# Design review: a minibinder against a bacterial FMN reductase-like protein

The starting design was a helical minibinder of 68 residues, set against a bacterial NADPH-dependent FMN reductase-like domain-containing protein. All structures were predicted, and binding effects were judged from the computed interfaces, not measured.

Target sequence: MKILVFGASNSSDSINKKLASSVSKYYKEKEDSIEIIDLNDFEAPLFSKDKEKEIGIPEGPLQFAEKIDTADFIIISFAENNGNYNVGYKNLVDWTSRIKGRKIYNGKPVFLLATSQGRRGGQSVLDIATQRMPFDGAEVLETFSLPEFDNNFEEGKGITTPLLRSQLEAKVRKTKRLMAEILMR

Starting design: SSAQKAHDEKMIAKIIAAIKKAEAVLTPAQPDLFLAKMDKLIAAFDGKDYEDLYNKSEQIYLDIYNSQ

Modelled complex:
């Protein structure tokens, strides 16, 4: 199974990339490949219809779509900026939506995460993403919000709070079961 | 306090064990229902009474088990 992993953020020190990367480790089986990408490698100028007429679809969004298309399963952790998507993610998916003959996520199953330093753990952007994903061509298998990142996460160890870790682990087991069913279709 | 912390840790361990028990005992669709109800319960939890959290988790399990 090919697994694509990213933080939906253009921050160089993204806590959401760290969370997504840590969660992906639960899926490491000998026949699985895990690819962790950085959205900064898929940069494009600010989207507008005028810009699209001028230059067409930039290479970054085209390469991002190729990463999506080669994946069987996608793990995304959403950064929350002013209660919504990070601007880097929003710009990238706006460009990707211009590719004809496909939706952004092209029918792929996804596990949606979010975290922040606050008590809400990015819940507002997670809710927005969860409602949008079907229209963007994704099948949402599960969601998980990690509140208070610095209090509940340690690099190298992952989620340090036993109850939160147990919730995530149960959702990992559920998504593995659902993916086994999907791959048999 | 140390006594309260030890009690809280015991209740947390019971809640974690309940999640695994639901996966082992309930029919295939029902562990997903239990997990969904636990998410709502934990999201509403204020961090103060882990015994109440455990008791509510046990009631969710029993309601699902008895509806099978």
């Amino acid at each position: 199974m090919k697994i694509l992993v990213f933080g939906a953020s253009n921050s160089s020190d993204s806590i959401n990339k760290k969370l997504a990367s840590s969660v992906s480790k639960y899926y490491k089986e000998k026949e699985d490949s895990i690819e962790i990408i950085d959205l900064n490698d898929f940069e494009a100028p600010l989207f507008s219809k005028d810009k699209e007429k001028e230059i067409g679809i930039p290479e970054g969004p085209l390469q991002f779509a190729e990463k999506i298309d080669t994946a069987d399963f996608i793990i995304i952790s959403f950064a929350e900026n002013n209660g919504n998507y990070n601007v880097g993610y929003k710009n990238l998916v706006d460009w990707t939506s211009r590719i004809k003959g496909r939706k952004i996520y092209n029918g792929k199953p996804v596990f949606l995460l979010a975290t922040s330093q606050g008590r809400r753990g990015g819940q507002s952007v997670l809710d927005i993403a969860t409602q949008r994903m079907p229209f963007d061509g994704a099948e949402v298998l599960e969601t998980f919000s990690l509140p208070e990142f610095d209090n509940n996460f340690e690099e190298g160890k992952g989620i340090t709070t036993p109850l939160l870790r147990s919730q995530l682990e149960a959702k990992v087991r559920k998504t593995k079961r659902l993916m086994a069913e999907i791959l048999m279709r | 306090s140390s006594a309260q912390k030890a009690h809280d840790e015991k209740m947390i361990a019971k809640i974690i064990a309940a999640i695994k028990k639901a996966e082992a005992v309930l029919t295939p669709a029902q562990p997903d229902l239990f997990l969904a109800k636990m998410d709502k319960l934990i999201a509403a939890f204020d961090g103060k009474d882990y015994e109440d959290l455990y008791n509510k988790s046990e009631q969710i399990y029993l309601d699902i088990y008895n509806s099978q």

The binder laid its first two helices along one target helix. From helix 1, Ile15 rested on target Leu163, Ile16 covered target Pro162, Leu163 and Ser166, and Glu23 formed a salt bridge with target Arg173.

From helix 2, Ile42 met target Leu163 and Gln167, and Leu35 lay over target Ala170 and Lys171. Binder Asp32 leaned on target Lys174 and paired with Arg177. Binder Asp39 hydrogen-bonded to target Gln167 and paired with Lys171, while sitting near the similarly negative target Glu142.

## 1. Pro28→His, Met38→Phe and Ile42→Met

I'd call Pro28→His, Met38→Phe and Ile42→Met together a big winner for predicted binding. In helix 2, Phe38 reached target Gln167, where methionine had made no lasting contact, and Met42 kept the contacts with target Leu163 and Gln167. Loop residue 28 stayed off the interface, while Tyr50 in helix 3 newly settled against target Leu163.

Fuller packing around this patch probably helped, though no single mutation could be credited. This variant became the working design.

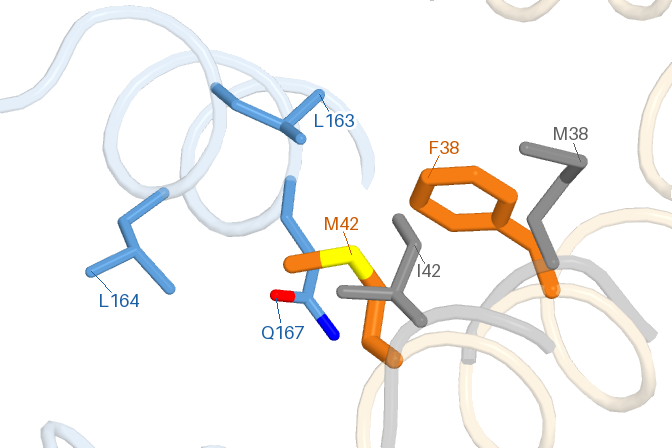
Ile42→Met and Met38→Phe, with old side chains in gray, new ones in orange, and target Leu163, Leu164 and Gln167 in blue. Here and below, any dashes link polar atoms that lie close in one sampled model; only those that persist from model to model count as bonds in the text.

## 2. Glu23→Gln, Asp32→Trp and Tyr50→Phe

Glu23→Gln, Asp32→Trp and Tyr50→Phe, compared with the working design, were predicted to reduce affinity sharply. The variant could not be placed reliably on the target. It lacked the charges that had paired with target Arg173 and Arg177, a plausible cause, but the ring against target Leu163 had also lost its hydroxyl.

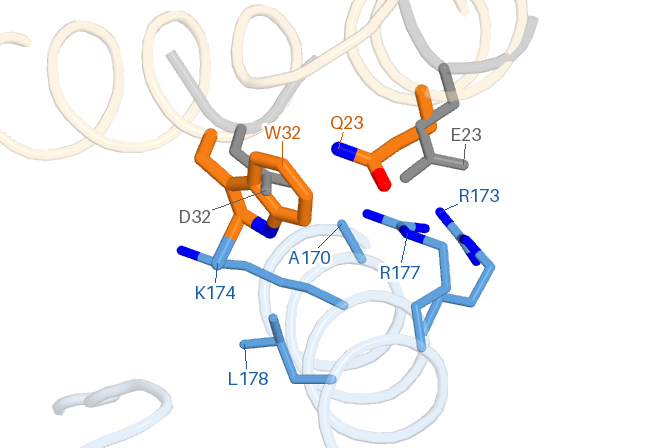
Asp32→Trp and Glu23→Gln beside target Arg173, Lys174 and Arg177.

## 3. Ile19→Asn

Ile19→Asn was expected to weaken binding. In helix 1, isoleucine had grazed target Ser166 and Ala170, whereas polar asparagine held no contact. Binder Phe38 also came away from target Gln167, and binder Tyr50 from target Leu163, suggesting that Ile19 supported packing beyond its own neighbors.

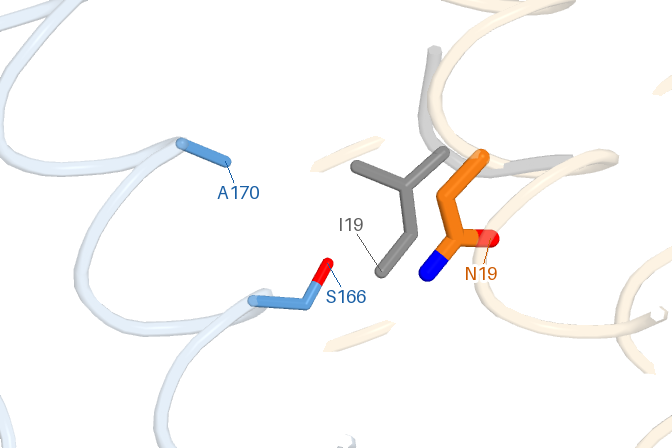
Ile19→Asn near target Ser166 and Ala170.

## 4. Ile15→Thr, Phe38→Met and Met42→Arg

With Ile15→Thr, Phe38→Met and Met42→Arg, modelled binding dropped steeply, and no trustworthy complex emerged. Between them, the replaced residues had covered target Leu163 and Gln167. Putting a hydroxyl and a charge beside that leucine probably spoiled a hydrophobic patch, although their effects could not be separated from the loss of the ring.

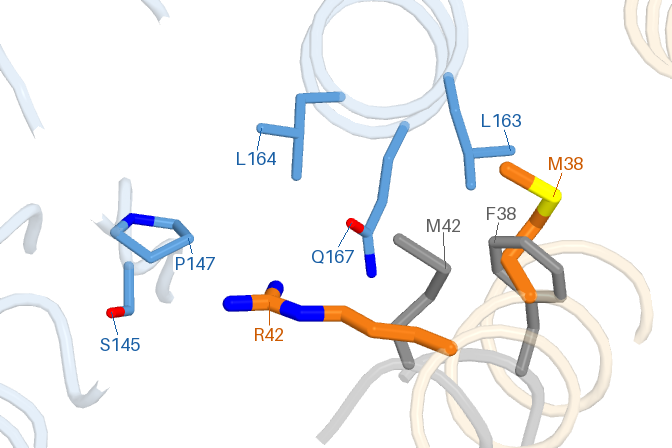
Met42→Arg and Phe38→Met with target Ser145, Pro147, Leu163, Leu164 and Gln167.

## 5. Ala18→Leu

I'd call Ala18→Leu a winner for predicted binding. Neither side chain at this helix 1 position engaged the target, so the contacts did not explain the gain. Leucine may have improved packing within the binder. The mutation joined the working design.

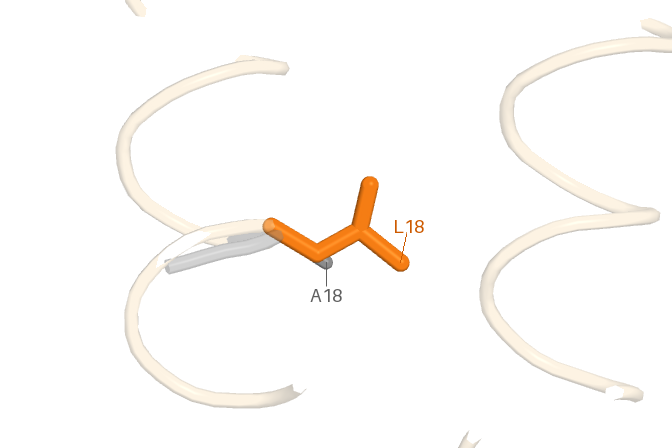
Ala18→Leu, with no target residue close enough to draw.

## 6. Tyr50→Met

Tyr50→Met, compared with the working design, was predicted to reduce affinity greatly. Tyrosine had pressed against target Leu163, but methionine only brushed it. A broad, rigid ring seemed to cover this leucine better than a slender, flexible chain. Binder Tyr50 stayed.

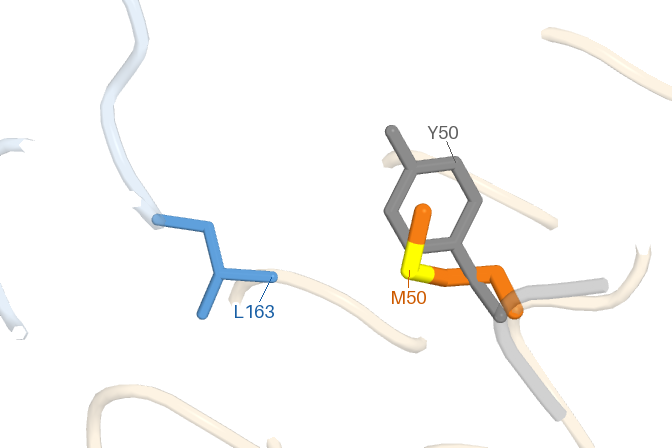
Tyr50→Met beside target Leu163.

## 7. Ala24→Glu

Ala24→Glu was expected to improve binding. This helix 1 position made no persistent contact with the target before or after, leaving the cause open. An extra negative charge may have suited the lysine- and arginine-rich target helix from a distance. Glu24 was carried forward.

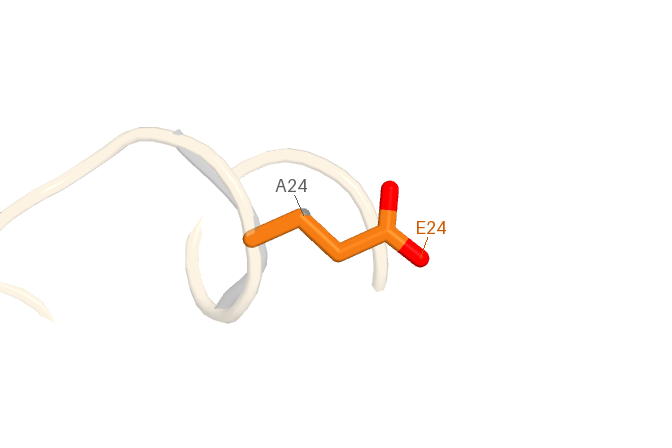
Ala24→Glu, with no target residue within drawing range.

## 8. Ala29→Lys

When Ala29→Lys was tried, modelled binding held about steady. The position lay at the start of helix 2, and neither residue engaged the target, which fitted the lack of effect. The working design kept alanine.

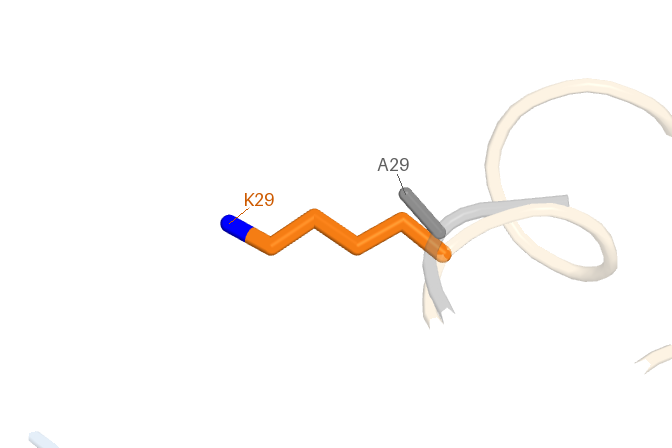
Ala29→Lys, with no target residue near enough to show.

## 9. Ile12→Trp, Lys20→Ser and Gly47→Ala

I'd call Ile12→Trp, Lys20→Ser and Gly47→Ala together a heavy loser for predicted binding. The bound arrangement became uncertain. Previously, Ile12 and Lys20 in helix 1 had lightly touched target Leu163 and Arg173, respectively, and loop residue Gly47 had just reached target Arg119. Tryptophan might have crowded the leucine patch, or alanine strained the loop, but neither was tested alone.

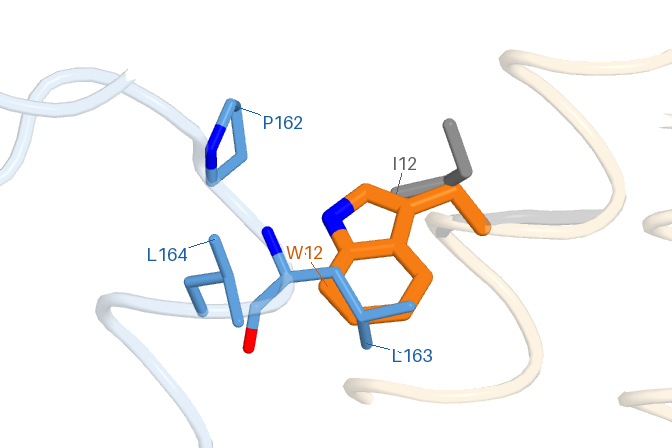
Ile12→Trp, laid onto the earlier design's pose, near target Pro162, Leu163 and Leu164.

## 10. Ile15→Lys

Ile15→Lys, compared with the working design, was predicted to reduce affinity severely. This mutation alone left the binder without a dependable placement. Isoleucine had rested on target Leu163, and burying a charge there was probably costly. That reading also fitted variant 4, which included polar threonine at this position.

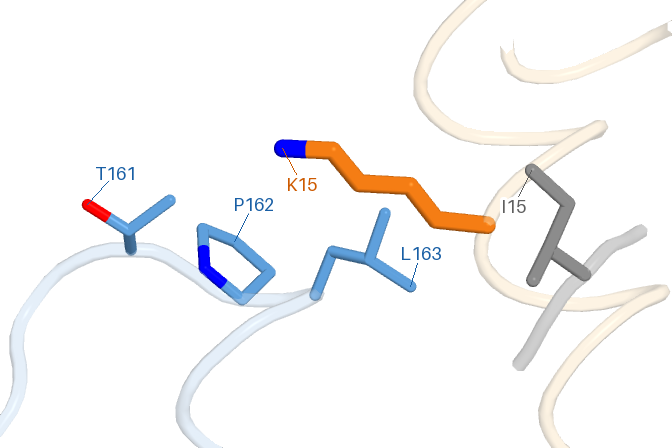
Ile15→Lys, laid onto the earlier design's pose, near target Thr161, Pro162 and Leu163.

## 11. Lys20→Arg

Lys20→Arg was expected to weaken binding. Lysine had only skimmed target Arg173, while arginine lay against it and brought the two positive charges close. Repulsion likely outweighed the added packing, and lysine was retained.

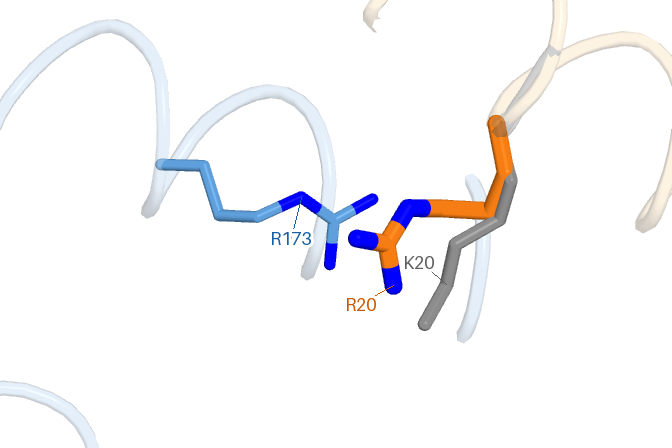
Lys20→Arg beside target Arg173.

## 12. Ile16→Tyr

With Ile16→Tyr, modelled binding dropped. Isoleucine had fitted against target Pro162, Leu163 and Ser166, whereas tyrosine made only glancing contact with target Ser166 and Glu169. The long aromatic side chain apparently could not use the space that suited a compact, branched one.

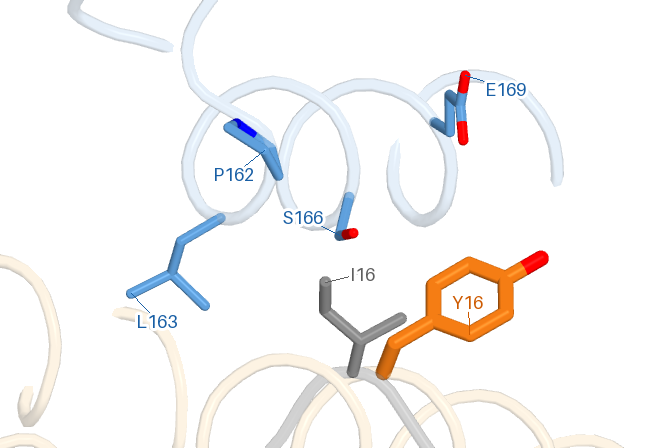
Ile16→Tyr with target Pro162, Leu163, Ser166 and Glu169.

## 13. Ala3→Glu, Glu24→Ala and His28→Tyr

I'd call Ala3→Glu, Glu24→Ala and His28→Tyr together a major loser for predicted binding. None of these positions, in helix 1 and the following loop, held a target contact in either design, so the interface offered no explanation. Undoing the favorable mutation of variant 7 probably contributed, but its share was unknown.

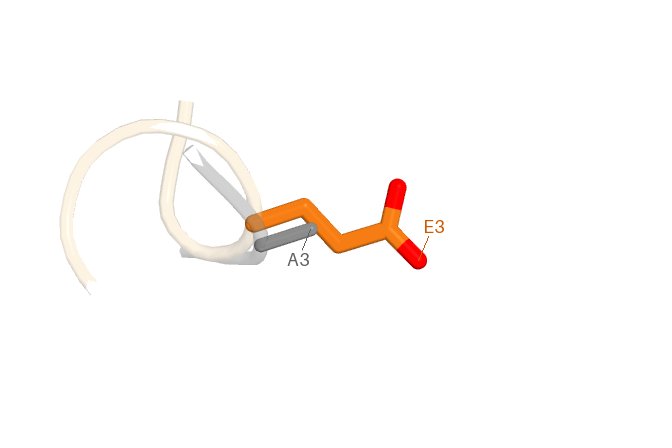
Ala3→Glu, with no target residue close enough to appear.

## 14. Asp32→Gly, Asp39→Glu and Tyr50→Phe

Asp32→Gly, Asp39→Glu and Tyr50→Phe, compared with the working design, were predicted to cut affinity sharply. No reliable binding mode remained. Glycine removed the side chain that had met target Lys174 and Arg177, and may have loosened helix 2. Glutamate lengthened the acid serving target Gln167 and Lys171, near negative Glu142, and phenylalanine altered the ring on target Leu163.

As in variant 2, binder Asp32 and Tyr50 changed together, so neither could be blamed alone.

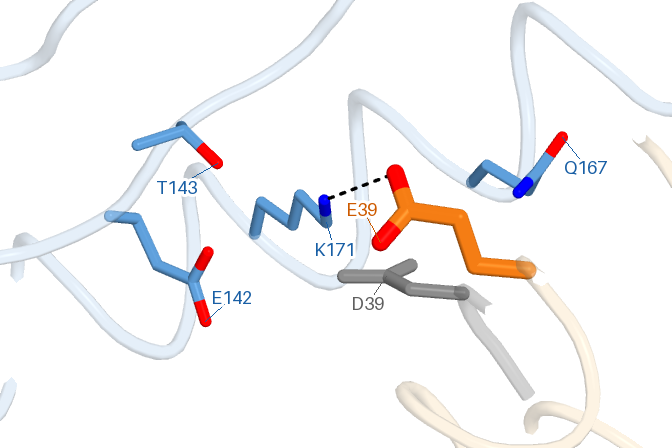
Asp39→Glu with target Glu142, Thr143, Gln167 and Lys171.

## 15. Lys20→Tyr

Lys20→Tyr was expected to leave binding much as it was. Tyrosine lay against target Arg173 and hydrogen-bonded to it, replacing lysine's faint contact. Its neutral ring presumably avoided the repulsion that arginine had met, but the new contacts brought no clear gain. Lysine stayed in the working design.

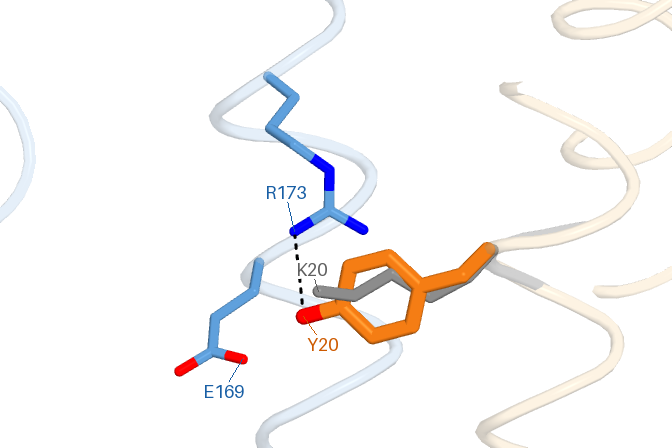
Lys20→Tyr near target Glu169 and Arg173.

## 16. Ile19→Val

When Ile19→Val was tried, modelled binding fell. Isoleucine in the working design had brushed target Ser166, Ala170 and Arg173, while valine, one carbon smaller, reached only Ala170. Taken with the asparagine result, this suggested that the position needed size as well as hydrophobicity.

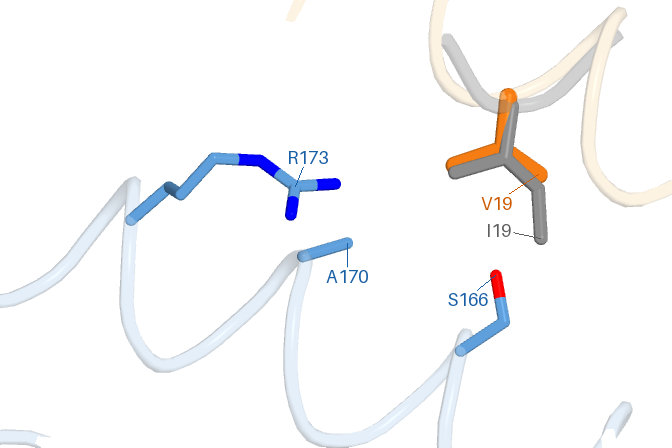
Ile19→Val near target Ser166, Ala170 and Arg173.

## 17. Phe38→Trp

I'd call Phe38→Trp a loser for predicted binding, by a wide margin. Tryptophan kept the contact with target Gln167 and added Leu163, and binder Asp39 no longer sat near target Glu142. However, binder Tyr50 lost its hold on target Leu163. The larger ring may have displaced it, at a cost exceeding those apparent gains. Phenylalanine was retained.

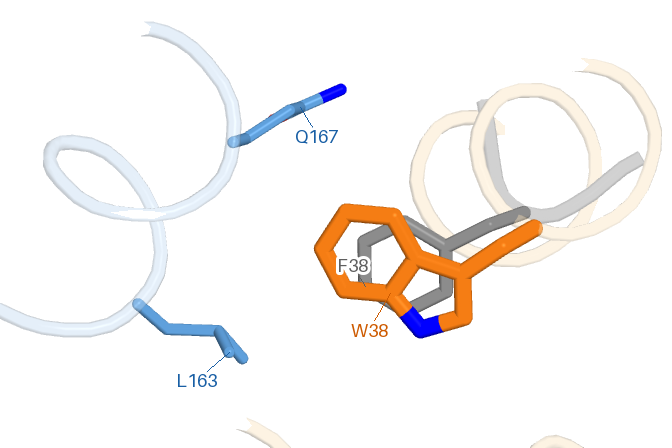
Phe38→Trp beside target Leu163 and Gln167.

## The resulting design

The best design was variant 7, carrying Ala18→Leu, Ala24→Glu, Pro28→His, Met38→Phe and Ile42→Met. Its predicted binding was far better than the starting design's, and its interface was modelled with confidence. It kept the original contacts and added those of Phe38 and Tyr50, plus a backbone hydrogen bond between binder loop residue Asp46 and target Arg119.

Final sequence: SSAQKAHDEKMIAKIIALIKKAEEVLTHAQPDLFLAKFDKLMAAFDGKDYEDLYNKSEQIYLDIYNSQ

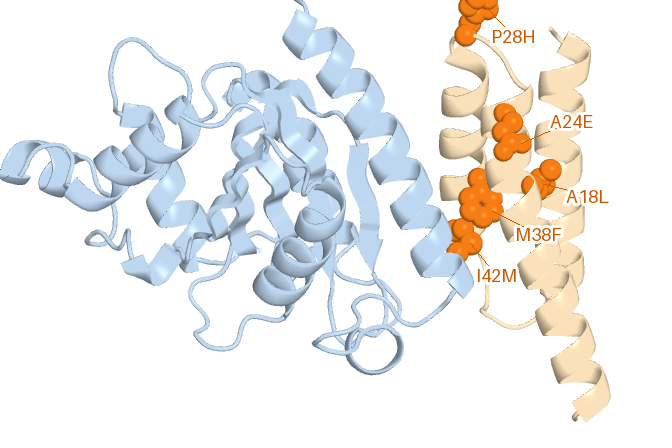
The final complex, with the target in pale blue, the binder in pale orange, and side chains that differ from the start as orange spheres.

## What this target wants from a binder

The predictions favored close hydrophobic cover around target Leu163 and Gln167: branched aliphatic side chains at binder positions 15 and 16, phenylalanine at 38, methionine at 42 and tyrosine at 50. Every single mutation seen to loosen the Tyr50 contact lowered predicted binding. Isoleucine was preferred at 19 despite its light contacts, and Leu18 and Glu24 helped from outside the interface.

Farther along, the favored design set Leu35 over target Ala170 and Lys171, and matched Glu23, Asp32 and Asp39 to target Arg173, Arg177 and Lys171, respectively. Their individual worth remained uncertain, since Leu35 was never varied and the acids changed only in combinations, all of which fared poorly.

The predictions argued against a charge at binder position 15, a polar or smaller residue at 19, arginine at 20, methionine at 50, and oversized rings at 16 or 38. Added contact was not enough when it brought like charges together or came at the expense of existing packing on target Leu163.